# Side-chain changes in a nanobody against a Paenibacillus protein

The target is an iron-sulfur cluster biosynthesis family protein from Paenibacillus, or possibly one domain of it.

Target sequence: MHIQITDLAAQRLTESLNDQPGYFKVFYDMEGCGCNGIVVLLIVDEPAALDEQIETNLVPFYVDPKHQLNLESSMKLDSQANYSAYTLSSDSGVISSNLRLRDARAAAVGTASASDACML

Starting nanobody, numbered sequentially along the chain: QVQLQESGGGLVQSGGSLRLSCAASRNISEFFIMGWYRQAPGNQRELVASIIYGNATKYVDSVKGRFTISRDIAENTVYLQMNSLNPEDTAVYYCKGVEIKRDRFEAYWGKGTQVTVSS

In silico complex, binder last:
Amino acid sequence: MHIQITDLAAQRLTESLNDQPGYFKVFYDMEGCGCNGIVVLLIVDEPAALDEQIETNLVPFYVDPKHQLNLESSMKLDSQANYSAYTLSSDSGVISSNLRLRDARAAAVGTASASDACML
Amino acid sequence: QVQLQESGGGLVQSGGSLRLSCAASRNISEFFIMGWYRQAPGNQRELVASIIYGNATKYVDSVKGRFTISRDIAENTVYLQMNSLNPEDTAVYYCKGVEIKRDRFEAYWGKGTQVTVSS
Repeated sequence: MHIQITDLAAQRLTESLNDQPGYFKVFYDMEGCGCNGIVVLLIVDEPAALDEQIETNLVPFYVDPKHQLNLESSMKLDSQANYSAYTLSSDSGVISSNLRLRDARAAAVGTASASDACML
Repeated sequence: QVQLQESGGGLVQSGGSLRLSCAASRNISEFFIMGWYRQAPGNQRELVASIIYGNATKYVDSVKGRFTISRDIAENTVYLQMNSLNPEDTAVYYCKGVEIKRDRFEAYWGKGTQVTVSS
């Protein structure tokens, strides 16, 4: 599995860390929406012990191996204009046109005030 | 270990120009992003300009056409050329560098240089 990160997405990812350490994890949220699941990009303090590494042109991303069946072997991560959302796509099409970034690090969780209908 | 040192700030009249410099204690080619941010009193720090992989540039809309970011690897320095300055450009300007270390992004900031534009 490989994700090609565009320049705009790279800039936005580095800003989202707020100068704190963190890792990026592709998460398939099956429980939060009552739908077929939503792909979300998380910032986590550490990858889980069983997480698998996704190679990128920058820093590695991580995924729970139980969820990688919903992902493809070659993907692209791009940032939408005005930093509204990311787009995750592959050769076979768009995986998510509204990929949200959520900061799931312990320091950040206590400051999250607005929540989606979906659970982290 | 990494030090970024800004210089070239000061007082300038509206319509004037300044060139900011950011000297790095390490080879700037090690940073995949270098950029300039600014913070005016009472505001949050905002991105002004960045250079990615040494060639892709991004600017905030309010400075497009007036400011130019560049780098000189031989001088180990990143520059911000600021033209047609107006009082709204008054802020402390910070240099930022981002590198990849041990499979993570690591960011470094300079101490800042004051730019004051009088009307």

All structures and effects on binding described here are computed predictions, not measurements.

## Contacts with target Tyr23 and Gln11

In this binder, R104F is predicted to reduce binding sharply. The binder's Arg104, in CDR3, rests against target Tyr23, and with phenylalanine in its place no reliable complex emerges. A ring might seem a natural partner for tyrosine, but it may be too broad and rigid to lie where the flexible arginine does.

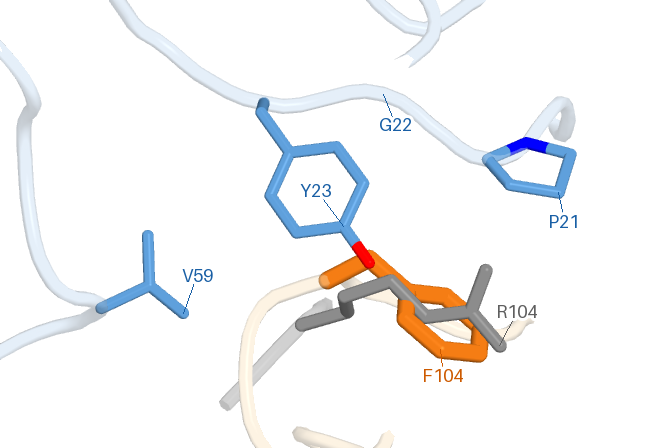
R104F is shown near target Pro21, Gly22, Tyr23 and Val59, with the old side chain gray, the new one orange and target residues blue. Here and below, any dashes link polar atoms that lie close in one sampled model; some don't hold up in repeat predictions, and the text doesn't count them.

Bearing the S50G substitution, the binder is expected to bind much less strongly than the starting design, which is still the current lead. Ser50 in CDR2 hydrogen-bonds to target Gln11, a helix residue. Glycine has no hydroxyl to offer and makes the backbone more flexible, and either could explain why the mutant has no dependable pose.

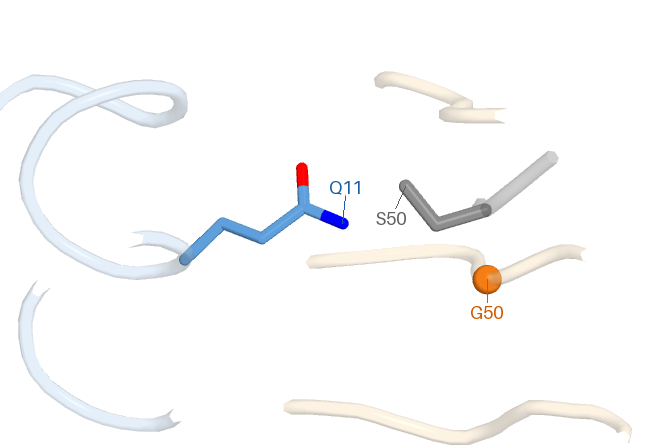
S50G is shown beside target Gln11.

After S50Y and K96H together, predicted binding is greatly reduced, and the binder's placement is uncertain. Tyrosine carries its hydroxyl much farther out than the serine that reaches target Gln11. Histidine is shorter than lysine and mostly neutral, so it is a poor substitute in the salt bridge between CDR3 Lys96 and target Asp19. The two effects cannot be separated here.

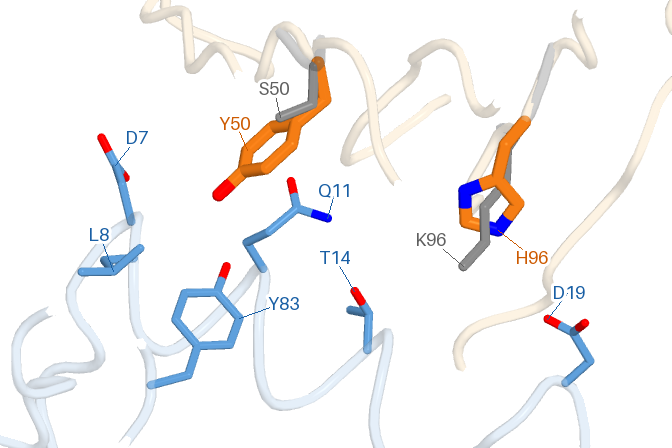
S50Y and K96H, laid onto the earlier design's pose, are shown with target Asp7, Gln11, Thr14 and Asp19.

## CDR1 and CDR3 against the helix and loops

Modelled binding under I100K is severely impaired. Ile100 in CDR3 lies against Leu58 and Val59, a hydrophobic stretch of target loop. The lysine mutant yields no convincing complex, plausibly because this surface offers nothing to compensate for burying a charge.

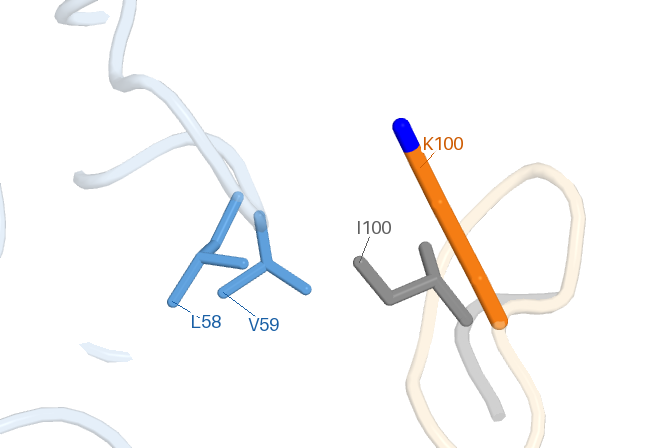
I100K, laid onto the earlier design's pose, is shown with target Leu58 and Val59.

For I33M, the affinity prediction points steeply down. Ile33 in CDR1 sits against Gln11 and Thr14 of the target helix, whereas the methionine mutant has no well-defined pose. Both residues are nonpolar, which suggests that the compact, branched shape of isoleucine matters as well.

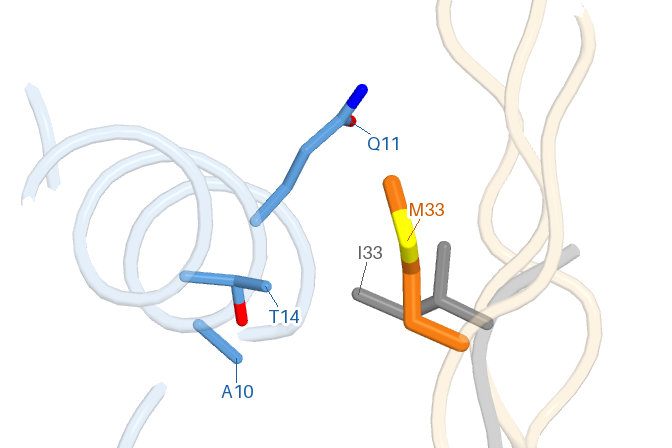
I33M is shown with target Ala10, Gln11 and Thr14.

In this binder, R104Y is predicted to cut binding drastically. The contact between Arg104 and target Tyr23 gives way to an unresolved interface, as it does with phenylalanine. Adding a hydroxyl does not rescue the ring, which supports the idea that a bulky aromatic fits badly here.

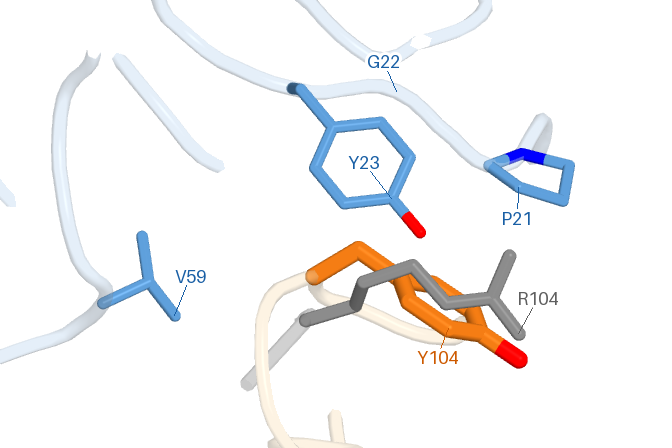
R104Y is shown with target Pro21, Gly22, Tyr23 and Val59.

With I33F, the binder is expected to hold the target far less strongly. The mutant cannot be placed with any certainty. Phenylalanine probably needs more room than isoleucine occupies against target Gln11 and Thr14.

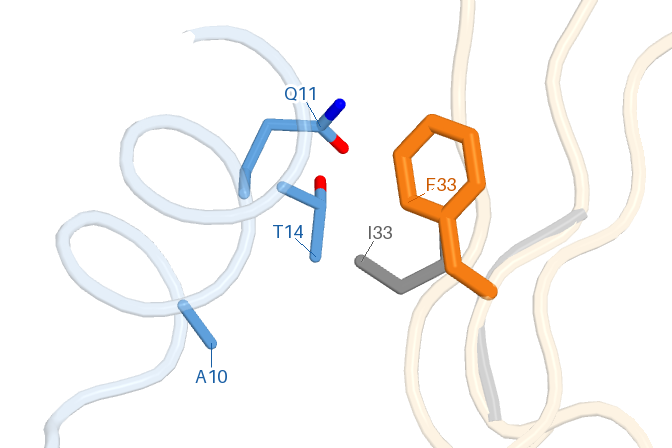
I33F, laid onto the earlier design's pose, is shown with target Ala10, Gln11 and Thr14.

After I33T and R104I together, computed binding is much reduced, with no trustworthy pose. Threonine keeps the branching of Ile33 but brings a smaller, polar side chain to the target helix. Isoleucine at binder position 104 puts a branch next to the backbone, where arginine extends a slender chain toward target Tyr23. Either change, or both, could be responsible.

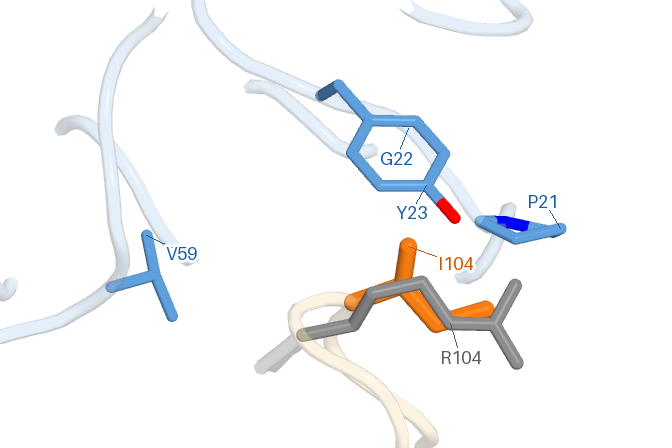
R104I is shown with target Pro21, Gly22, Tyr23 and Val59.

Predicted binding under I33V with F105V is heavily impaired. Phe105 in CDR3 nestles among target Thr14, Leu17, Phe24, Leu58 and Val59, bridging helix, strand and loop. Valine would fill much less of that largely hydrophobic pocket, and it also shortens the side chain at binder position 33. Lost packing is a reasonable guess, but no credible complex forms to show which change matters. The starting design remains the current lead.

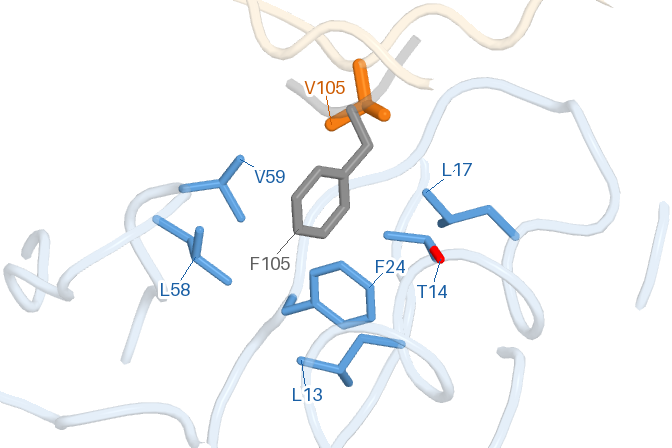
F105V, laid onto the earlier design's pose, is shown with target Thr14, Leu17, Phe24, Leu58 and Val59.

## CDR2 beside target Leu8

For K58L, the affinity prediction points steeply up. The binder's Lys58 in CDR2 touches target Leu8 and Tyr83 without forming a salt bridge. Leucine keeps the Leu8 contact and exchanges Tyr83 for Gln11, so the gain probably comes from setting a nonpolar side chain against the helix in place of an unpaired charge. The salt bridge from binder Lys96 to target Asp19 disappears, which suggests that it is dispensable. This mutant becomes the current lead.

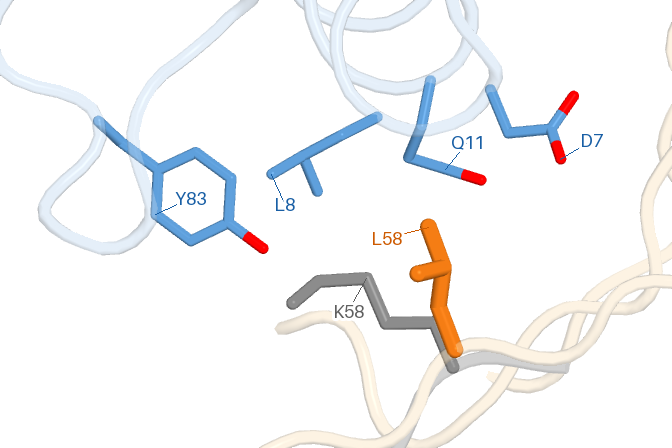
K58L is shown with target Asp7, Leu8, Gln11 and Tyr83.

## The region around target Tyr23, Leu58 and Pro60

In this binder, R104E with F105L is predicted to reduce binding. Glu104 still lies against target Tyr23 and adds a hydrogen bond to it, and the salt bridge from binder Lys96 to target Asp19 returns. However, Leu105 misses target Phe24, which phenylalanine reaches, and binder Tyr53 loses contact with target Leu58. The added polar contacts may not repay the lost packing, although neither change is isolated. The K58L design stays the current lead.

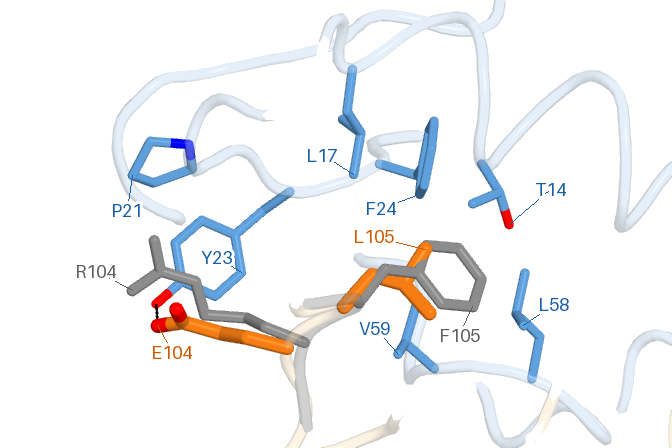
R104E and F105L are shown with target Thr14, Leu17, Tyr23, Phe24, Leu58 and Val59.

Bearing R104A, the binder is expected to bind less strongly than the current lead. Alanine no longer reaches target Tyr23 and only grazes Val59. Removing arginine's charge is thus no benefit when the rest of the side chain goes too, and the position seems to need enough length to cover the tyrosine.

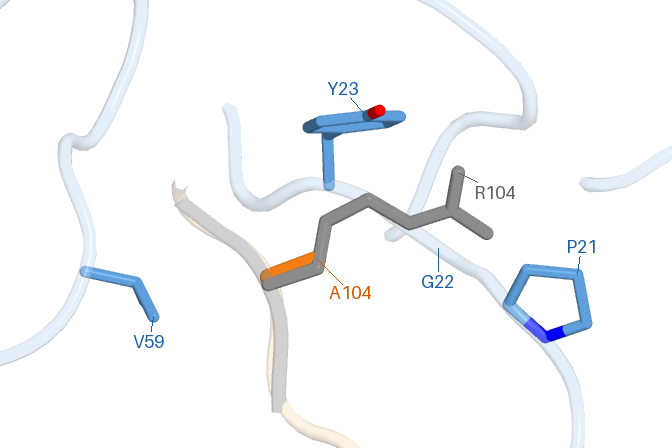
R104A is shown with target Pro21, Gly22, Tyr23 and Val59.

After D103I, modelled binding is reduced. Asp103 in CDR3 rests on target Pro60, and isoleucine keeps that contact while adding one with Tyr23. The contacts therefore do not explain the loss. Aspartate may help shape the loop or suit a partly exposed position.

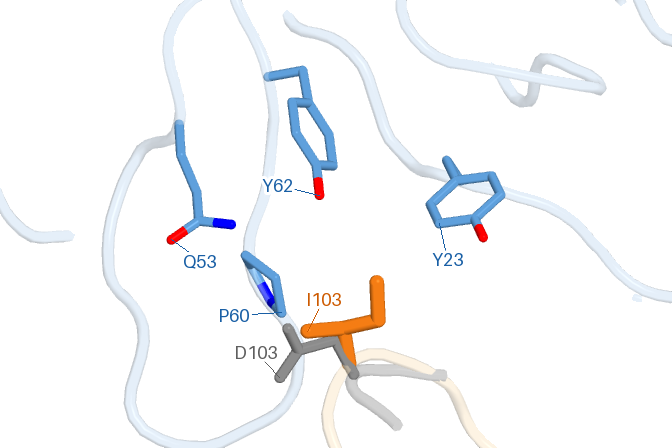
D103I is shown with target Tyr23, Gln53, Pro60 and Tyr62.

Predicted binding under F32W with D103Y is badly impaired, and no reliable pose remains. In the current lead, Phe32 of CDR1 touches target Thr14 and Leu58, while Asp103 meets target Pro60. Both replacements are larger, so crowding is possible at either site, as is a cost from losing the aspartate.

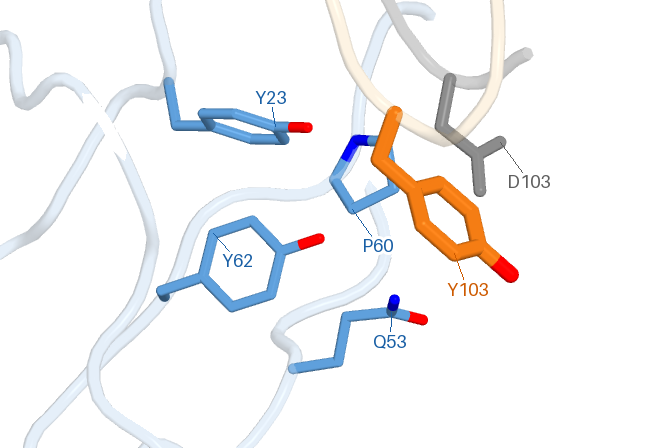
D103Y is shown with target Tyr23, Gln53, Pro60 and Tyr62.

For R104L, the affinity prediction points up. Leucine retains arginine's contact with target Tyr23, and binder Ala56 in CDR2 comes against target Asp7. Leucine seems to offer a useful middle size, reaching farther than alanine without the bulk of a ring or the charge of arginine. The aromatic mutants lack K58L, however, so that comparison is indirect. The design with K58L and R104L becomes the current lead.

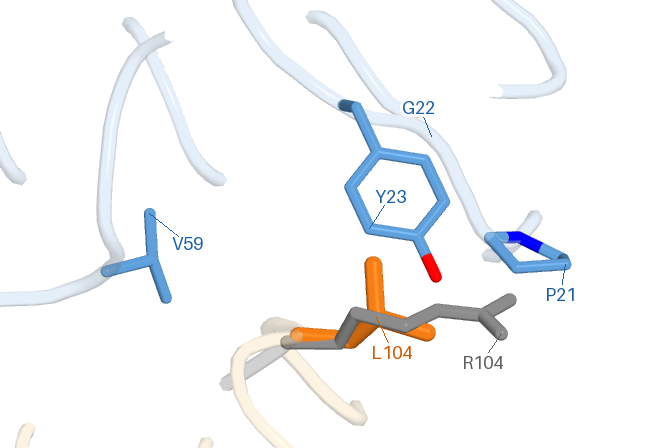
R104L is shown with target Pro21, Gly22, Tyr23 and Val59.

## CDR1 and CDR2 along the helix

In this binder, I33E is predicted to weaken binding greatly. Glu33 forms a hydrogen bond to target Thr14 but gives up isoleucine's packing on Gln11. The hydrogen bond from binder Ser50 to target Gln11 also goes, as does the contact between binder Val98 and target Thr14. The new bond appears to come at the expense of the surrounding fit, in keeping with a site shaped for isoleucine.

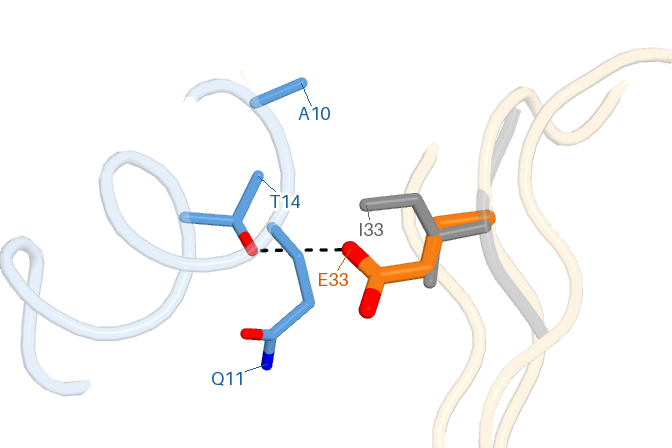
I33E is shown with target Ala10, Gln11 and Thr14.

With I52H, the binder is expected to bind far less strongly than the current lead. Ile52 in CDR2 lies against target Asp7. Histidine could in principle pair with that carboxylate, yet the mutant settles into no dependable complex. The site may favor nonpolar packing despite the nearby acid.

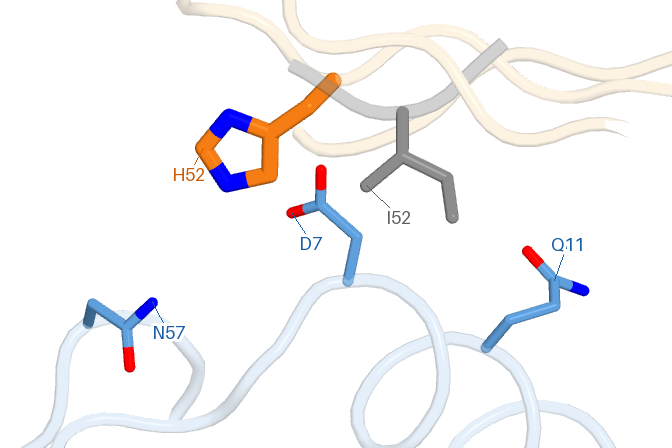
I52H is shown with target Asp7, Gln11 and Asn57.

After F32I and I52F together, predicted binding is improved. Ile32 keeps the contact with target Leu58 using a smaller side chain, while Phe52 retains target Asp7 and extends to Gln11. Binder Ile33 gains a contact with target Ala10, and binder Ala56 leaves target Asp7. Broader nonpolar coverage of the helix could explain the gain, which would suggest that histidine's difficulty is its polarity more than its ring. Neither change can be credited alone, and both pass into the current lead.

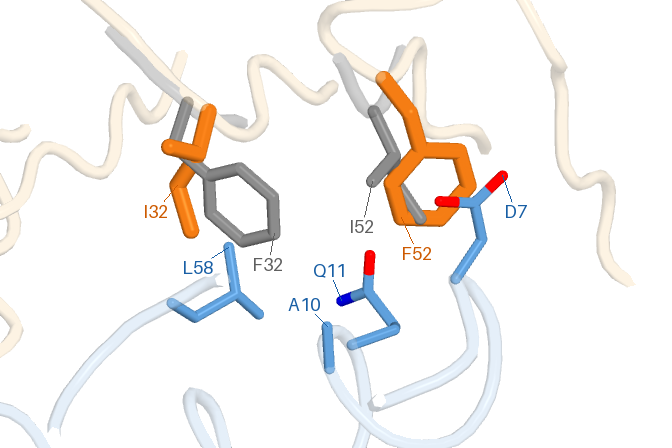
F32I and I52F are shown with target Asp7, Ala10, Gln11 and Leu58.

## The interface as a whole

The best design overall carries F32I, I52F, K58L and R104L. It has a confidently modelled interface and is predicted to bind far better than the starting nanobody.

Final sequence: QVQLQESGGGLVQSGGSLRLSCAASRNISEFIIMGWYRQAPGNQRELVASIFYGNATLYVDSVKGRFTISRDIAENTVYLQMNSLNPEDTAVYYCKGVEIKRDLFEAYWGKGTQVTVSS

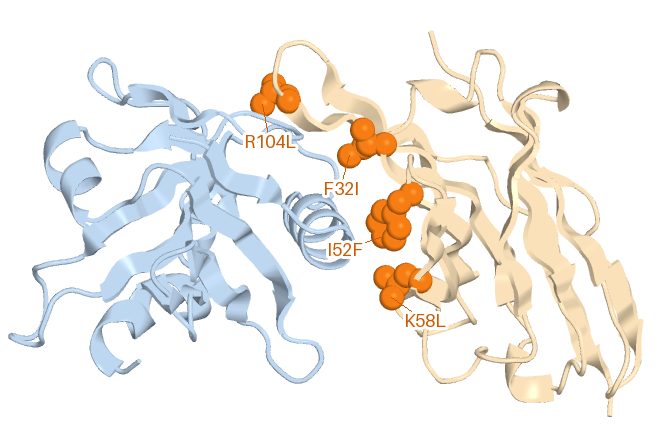
The whole final complex is shown with the target pale blue, the binder pale orange and the side chains that differ from the start as orange spheres.

Along the target helix, the predictions favor well-fitted nonpolar side chains: binder Leu58 against target Leu8 and Gln11, Ile33 near target Ala10, and Phe52, tested only together with Ile32, over target Asp7 and Gln11. They also favor keeping the small hydroxyl side chain of Ser50 for its hydrogen bond to target Gln11. Framework Tyr37 hydrogen-bonds to target Gln11 and Glu15, and Trp109 to target Asp19, though neither binder residue is varied.

On the neighboring hydrophobic surface, the favored binder has Phe105 in the pocket reaching target Phe24, Ile100 on target Leu58 and Val59, and Ile32 on target Leu58. The case for Phe105 rests on its contacts and on double mutants. A medium-sized leucine at binder position 104 suits target Tyr23, and Asp103 is best retained beside target Pro60.

The predictions argue against every tested replacement of binder Ile33, glycine at 50, histidine at 52, lysine at 100, and either an aromatic ring or alanine at 104. Here an extra hydrogen bond or salt bridge does not guarantee better predicted binding, and the favored designs match nonpolar shape to the target while keeping the hydrogen bonds to Gln11.